# Minibinder variants against holo-ACP synthase

The target was holo-ACP synthase from Oscillatoriales.

Target sequence: MNQVIIGHQLEVISTNYLTESIEKMGDNFAMKYFTTRERNTPNLGSTRNEYFAGRLAAKQAVLKIIGAENISWTDIEVERLLTGEPAIILYREAKFWERQLGIIQWFVSISHTSSYAAASVLAVGG

Starting binder: MTVEEKKQLAQDYLFAIANSSGEERKKLIKELREVLGESDDYDLKYIILIVHRKILKKVFGIDIN

A model of the two together, with the target as the first chain:
């Protein structure tokens, strides 16, 4: 079965800017941008903000690929597979648009430094 | 070059590299590295190359290192 690239998006976020936002908003930031499962990710330690900056970059990339207006940040979840690799799960309006666009698979790569978090996201259709 | 301009170029190069082969691919990879290296912000260059390397390897089996 032939696969078609439906979209690709690279997003880069300043970790300093995100860290400041998290400190100012507290729980409001996490509840706005992350699902309960994401917020309860264990064993992050001192890299928690960098980890979430990468997830936010990935969610922004997904939003830009889908291009729809009424998608909540929590309609997109970045899961950690048993391998430790990230994967995209969509809910509600994001799931609806995934189907309308013919997307059958997402590929995501996330990394961070002290200065930046980045995600590269690829959406593939059948 | 701004961060947004580097992001856009890196996105264009990902597709170009994925759709190329042989010497053309090697040339495109070299061009990407040179374009990203046109700034004092080495962390930005590094992070873009890392996420591209991961996605190209995972999806297309292409090693750009």
């Amino acid at each position: 079965m032939n696969q078609v690239i439906i979209g690709h998006q690279l997003e880069v976020i300043s970790t300093n800017y995100l860290t400041e936002s998290i400190e100012k908003m507290g729980d409001n930031f996490a509840m706005k941008y992350f699902t309960t499962r994401e917020r309860n990710t264990p064993n992050l330690g001192s890299t928690r903000n960098e980890y979430f900056a990468g997830r936010l970059a990935a969610k922004q990339a997904v939003l830009k690929i889908i291009g729809a207006e009424n998608i909540s940040w929590t309609d997109i979840e970045v899961e950690r597979l048993l391998t430790g690799e990230p994967a995209i799960i969509l809910y509600r309006e994001a799931k609806f648009w995934e189907r309308q666009l013919g997307i059958i698979q997402w590929f995501v790569s996330i990394s961070h430094t002290s200065s930046y978090a980045a995600a590269s996201v690829l959406a593939v259709g059948g | 070059m701004t961060v947004e301009e580097k992001k856009q170029l890196a996105q264009d190069y990902l597709f170009a590299i994925a759709n190329s082969s042989g010497e053309e691919r090697k040339k495109l990879i070299k061009e990407l590295r040179e374009v990203l290296g046109e700034s004092d912000d080495y962390d930005l260059k590094y992070i873009i190359l890392i996420v591209h390397r991961k996605i190209l390897k995972k999806v297309f089996g292409i090693d750009i290192n």

All structures were computed models, and the outcomes drawn from them were predictions rather than measurements.

## 1. Q11H

With Q11H, predicted binding was essentially unchanged, and the starting design remained the parent. In the binder's first helix, Gln11 had lain along target residues His8 to Leu10, hydrogen bonding to Gln9 and the Leu10 backbone. Histidine packed and hydrogen bonded with His8 alone, which apparently sufficed.

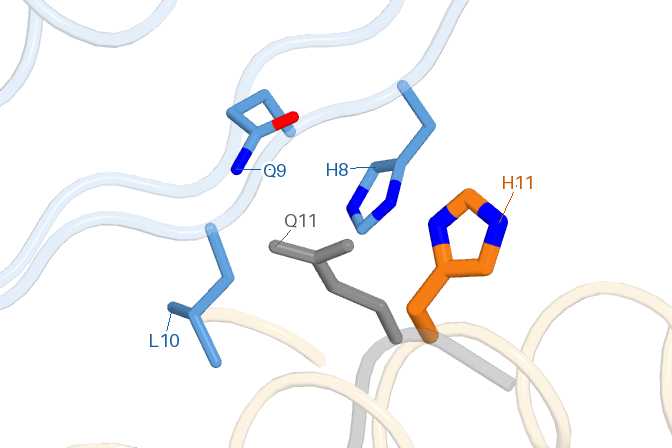
Q11H beside target His8, Gln9 and Leu10, with the old side chain gray, the new one orange and target residues blue. These views use one predicted model apiece and draw its polar contacts as dashes; the text goes by what most predictions agree on, which may be fewer bonds.

## 2. L44G

L44G ranked far lower and was dropped. Leu44, in the binder's third helix, had packed against target Tyr116, which glycine hardly reached. Binder Asp43 also lost its hydrogen bond to target Ser115. Removing nonpolar cover from the ring probably hurt, and glycine may have loosened the helix.

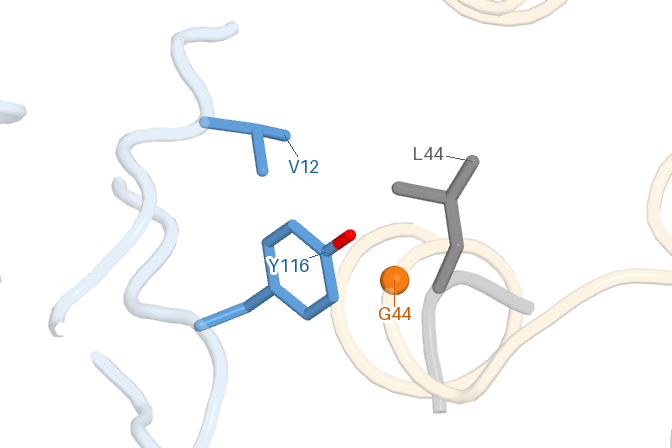
L44G with target Val12 and Tyr116.

## 3. D41W

The replacement D41W reduced predicted binding and was not kept. From a binder loop, Asp41 had hydrogen bonded to and packed against target Tyr116. Tryptophan found no lasting contact, and binder Asp43 again lost its bond to target Ser115. A small hydrogen-bond acceptor seemed better suited here than a bulky ring.

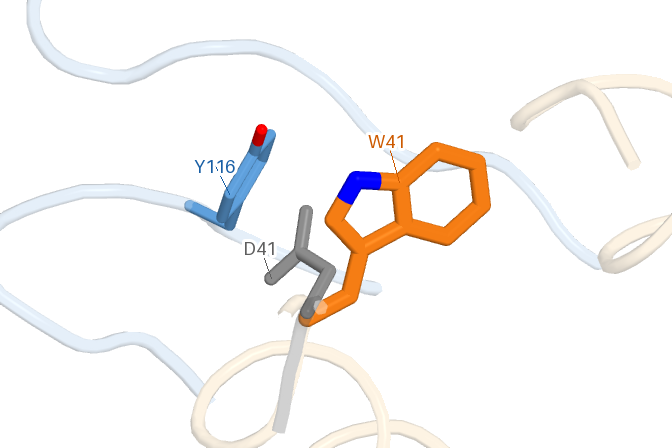
D41W with target Tyr116.

## 4. K7W, D41V, D43N

Together, K7W, D41V and D43N were predicted to be severely damaging, and the parent stood. In the parent, binder Lys7 formed a salt bridge with target Glu11, while Asp41 and Asp43 hydrogen bonded to target Tyr116 and Ser115. All three charges were removed, but the variant could not be placed reliably and no single cause emerged.

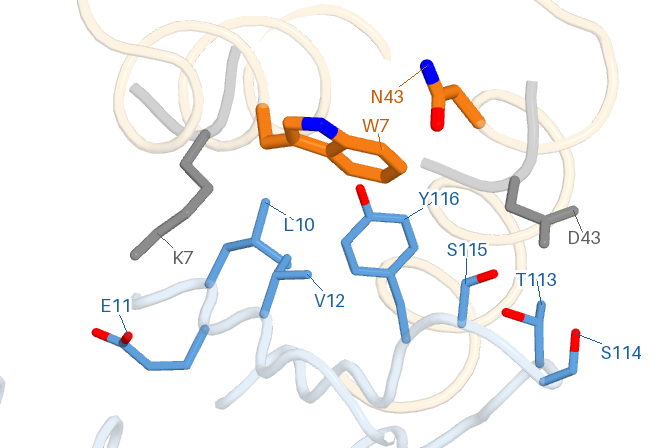
K7W and D43N, laid onto the parent's pose, with target Leu10 to Val12 and Thr113 to Tyr116.

## 5. K58N

K58N was predicted to be tolerated, without displacing the parent. Lys58, late in the third helix, had rested on target Phe107, which the shorter asparagine only grazed. Binder Lys54 also lost its bond to the target's Ile110 backbone. Neither contact appeared essential.

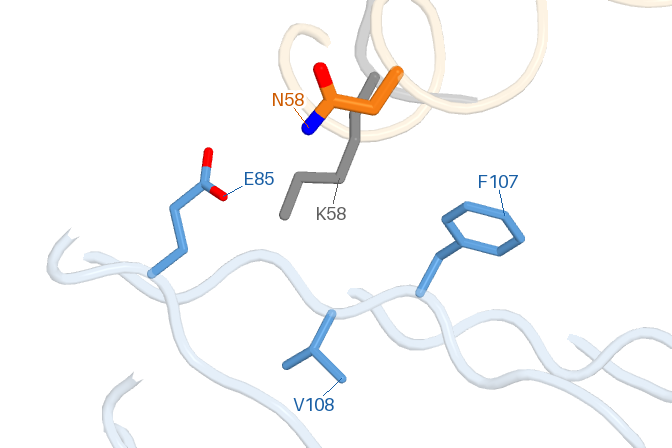
K58N with target Glu85, Phe107 and Val108.

## 6. L14T, D43P, L44W

Combining L14T, D43P and L44W sharply reduced predicted binding, and the variant was discarded. In the first helix, Thr14 kept leucine's contact with target His8 and added a hydrogen bond. Pro43 gave up the bond to target Ser115, Trp44 packed on target Val12 instead of Tyr116, and binder Asp41 lost Tyr116 too. Disruption around that tyrosine was a plausible cause, though no replacement was isolated.

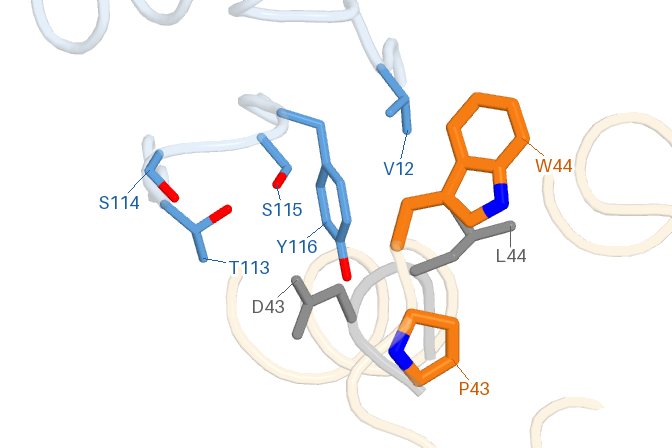
D43P and L44W with target Val12 and Thr113 to Tyr116.

## 7. Q11N, K26L, E38K

The variant carrying Q11N, K26L and E38K ranked about level with the parent, which was retained. Asn11 lost glutamine's bond to target Gln9 but hydrogen bonded to His8 and the backbones of His8 and Leu10, suggesting again that several polar residues fit here. Binder positions 26 and 38 had no persistent target contact before or after.

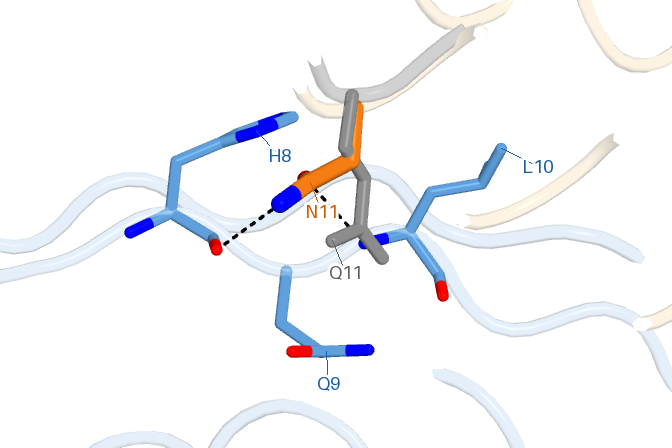
Q11N with target His8, Gln9 and Leu10.

## 8. L14A, D41Q, K54I

With L14A, D41Q and K54I, predicted binding fell steeply, so none was kept. The parent's Leu14 had packed on target His8, Asp41 had bonded to Tyr116, and Lys54 to the Ile110 backbone. Alanine offers less packing surface, and isoleucine's side chain cannot hydrogen bond, but the modelled pose was too uncertain to show what mattered.

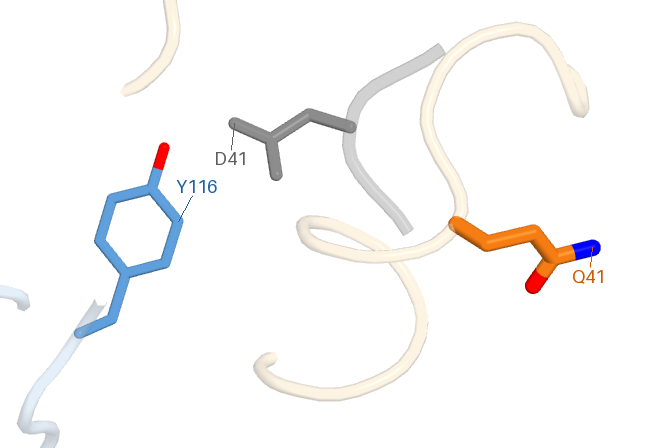
D41Q, laid onto the parent's pose, with target Tyr116.

## 9. K7M, I48V, K54R, F60N

The set K7M, I48V, K54R and F60N ranked far below the parent and was abandoned. It removed the charge facing target Glu11, shortened the side chain against Leu10, altered the donor to Ile110 and put a polar amide where binder Phe60 had covered Ile5 and Leu122. Lost nonpolar packing may have contributed, although no dependable pose was available to check.

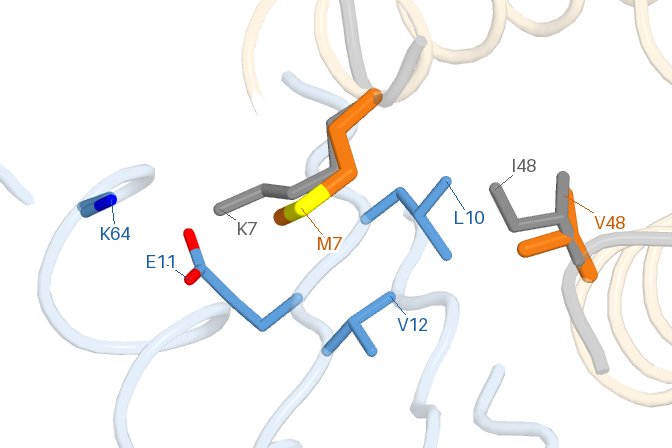
K7M and I48V with target Leu10, Glu11, Val12 and Lys64.

## 10. K7W, D41I, V51T, I55H

K7W, D41I, V51T and I55H were jointly predicted to be very damaging, leaving the parent in place. Besides changing the partners of target Glu11 and Tyr116, they made the third helix more polar where Val51 and Ile55 had lain across the target strand from Phe107 to Ser111. The variant's placement was unreliable, and the cause stayed unresolved.

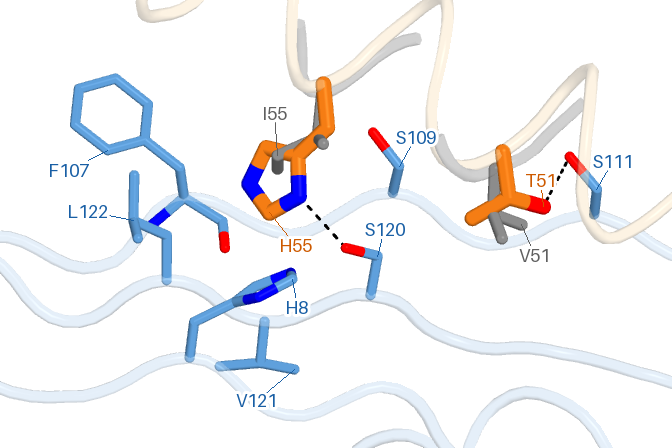
V51T and I55H with target His8, Phe107, Ser109, Ser111 and Ser120 to Leu122.

## 11. I48F

I48F ranked lower and was not carried forward. Binder Ile48 had packed on target Leu10. Phenylalanine also reached Val12 and Ala118, while binder Gln11 lost its packing on Leu10. The extra contacts brought no benefit, perhaps because the ring crowded the helix against the sheet.

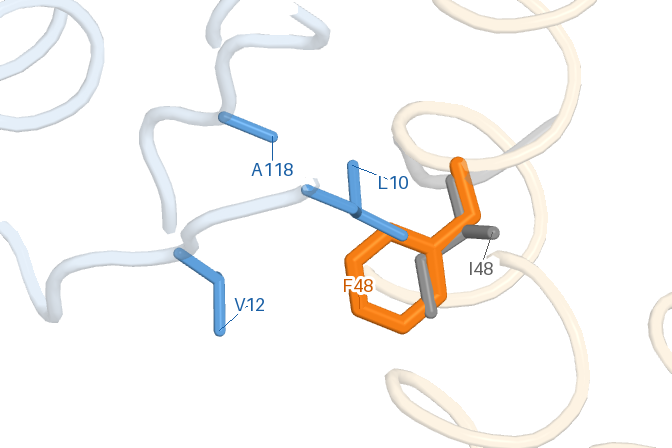
I48F with target Leu10, Val12 and Ala118.

## 12. I47A

I47A improved predicted binding and became the parent. In the third helix, Ile47 had packed on target Ser111, His112 and Ala118. Alanine gave up that packing, but its backbone hydrogen bonded to Ser111. Binder Asp43 gained bonds to target Thr113 and Ser114, and Ile48 reached target Val12. The smaller side chain probably let the helix settle closer.

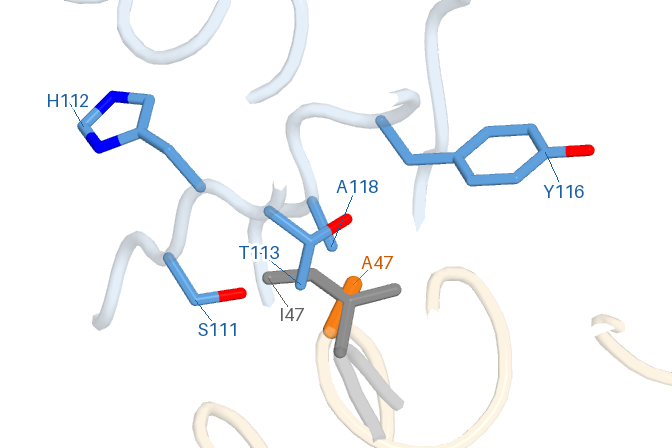
I47A with target Ser111, His112, Thr113, Tyr116 and Ala118.

## 13. K7R, Q11H, F15L

K7R, Q11H and F15L, all in the first helix, were predicted to be advantageous and entered the parent. Arg7 exchanged the salt bridge with target Glu11 for a bond to the Leu10 backbone, and no longer sat near the like-charged target Lys64. His11 bonded to the target's His8 backbone, while Leu15 kept phenylalanine's contact with Ile5 but lost His8. Q11H alone had been neutral in the starting design, so the gain may have needed its companions or Ala47.

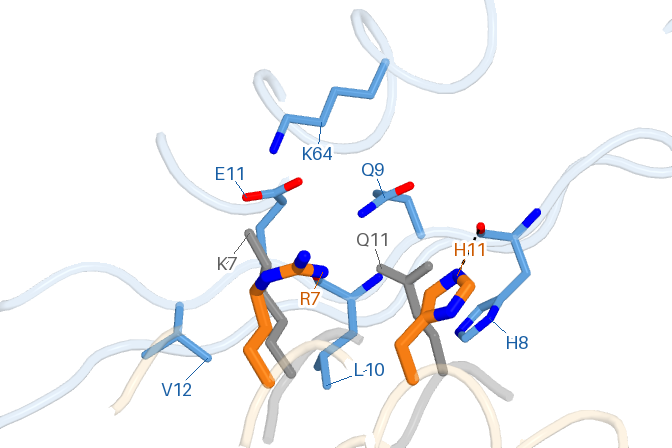
K7R and Q11H with target His8 to Val12 and Lys64.

## 14. A18L

After A18L, predicted binding was greatly reduced, and the parent was kept. Ala18, in the first helix, had made no consistent target contact. Leucine reached target Ile5, but binder Phe60 lost that residue, His11 lost target Leu10 and Ile48 lost target Val12. The added bulk seemed to displace existing packing.

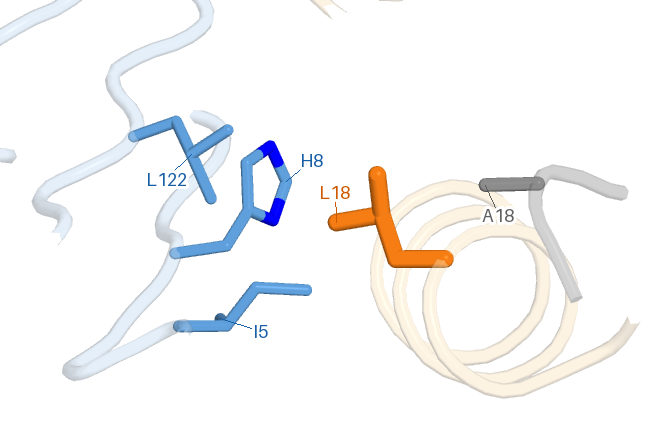
A18L with target Ile5, His8 and Leu122.

## 15. A10Y, I48T, V51N

The combination of A10Y, I48T and V51N ranked much lower and was set aside. Binder Ala10 had only brushed target Leu10, Ile48 had packed on Leu10 and Val12, and Val51 had nestled against Ser109 to Ser111 and Ala118 to Ser120. Added bulk or buried polar groups could explain the loss, but no convincing pose emerged to distinguish them.

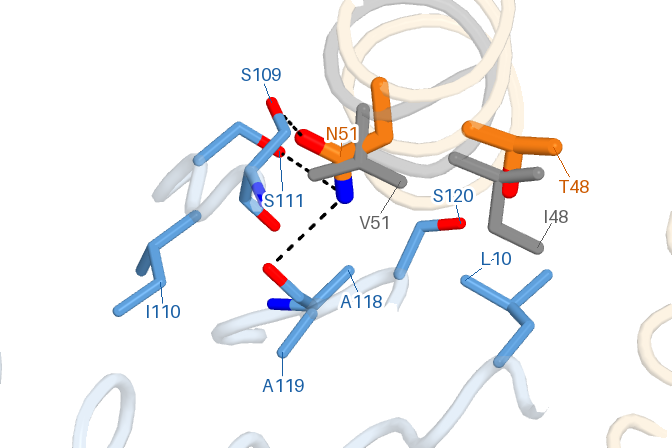
V51N and I48T with target Leu10, Ser109 to Ser111 and Ala118 to Ser120.

## 16. Y46T, I50M, H52V, I55Q

Y46T, I50M, H52V and I55Q, all in the third helix, improved predicted binding and were adopted. Thr46 touched target Thr113, where tyrosine had no stable contact in the parent. Met50 preserved isoleucine's packing on target Ser111, and Val52 largely gave up histidine's contact with Leu10. Gln55 kept most of isoleucine's packing and added hydrogen bonds to target Ser109, Ser120 and the Phe107 and Ser120 backbones. An amide plausibly suited these serines, though its contribution was not isolated.

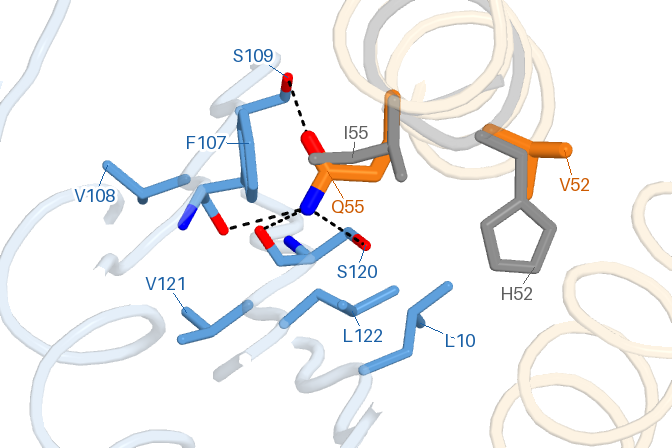
I55Q and H52V with target Leu10, Phe107 to Ser109 and Ser120 to Leu122.

## Final design

Variant 16 was the best overall, ranking far above the start with a confidently modelled interface. It carried K7R, Q11H, F15L, Y46T, I47A, I50M, H52V and I55Q.

Final binder: MTVEEKRQLAHDYLLAIANSSGEERKKLIKELREVLGESDDYDLKTAILMVVRKQLKKVFGIDIN

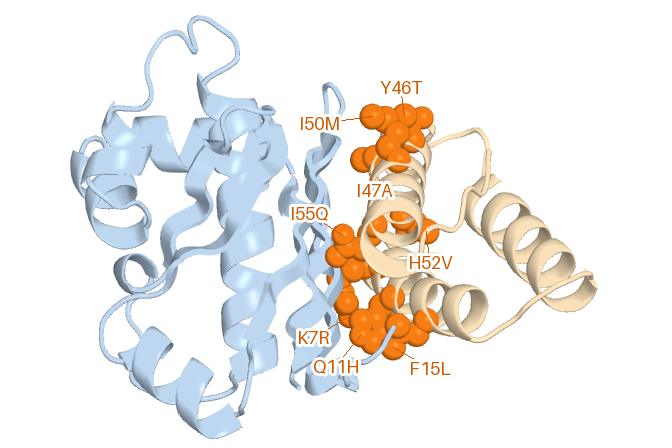
The final complex, with the target pale blue, the binder pale orange and side chains that differ from the start as orange spheres.

## What the target wanted

The predictions favored two helices lying against the target's strands. On the first, the best design used Arg7 and a polar residue at 11 to hydrogen bond to the backbone around target His8 and Leu10, with Leu14 and Leu15 packed on His8.

Around target Thr113 to Tyr116, they favored acceptors at binder positions 41 and 43 and leucine at 44. Along the third helix, they favored a small residue at 47, medium aliphatic residues at 48 and 51, and, with less certain credit, glutamine at 55 facing the serines. Binder Val59 and Phe60 covered the nonpolar patch of target Ile5, Phe107 and Leu122.

The predictions disfavored losing contact with target Tyr116 and adding bulk at binder positions 18, 41 or 48. Polar residues at 48, 51 and 60 also fared badly, though only in combinations. Close fit and well-placed hydrogen bonds appeared to matter more than larger side chains.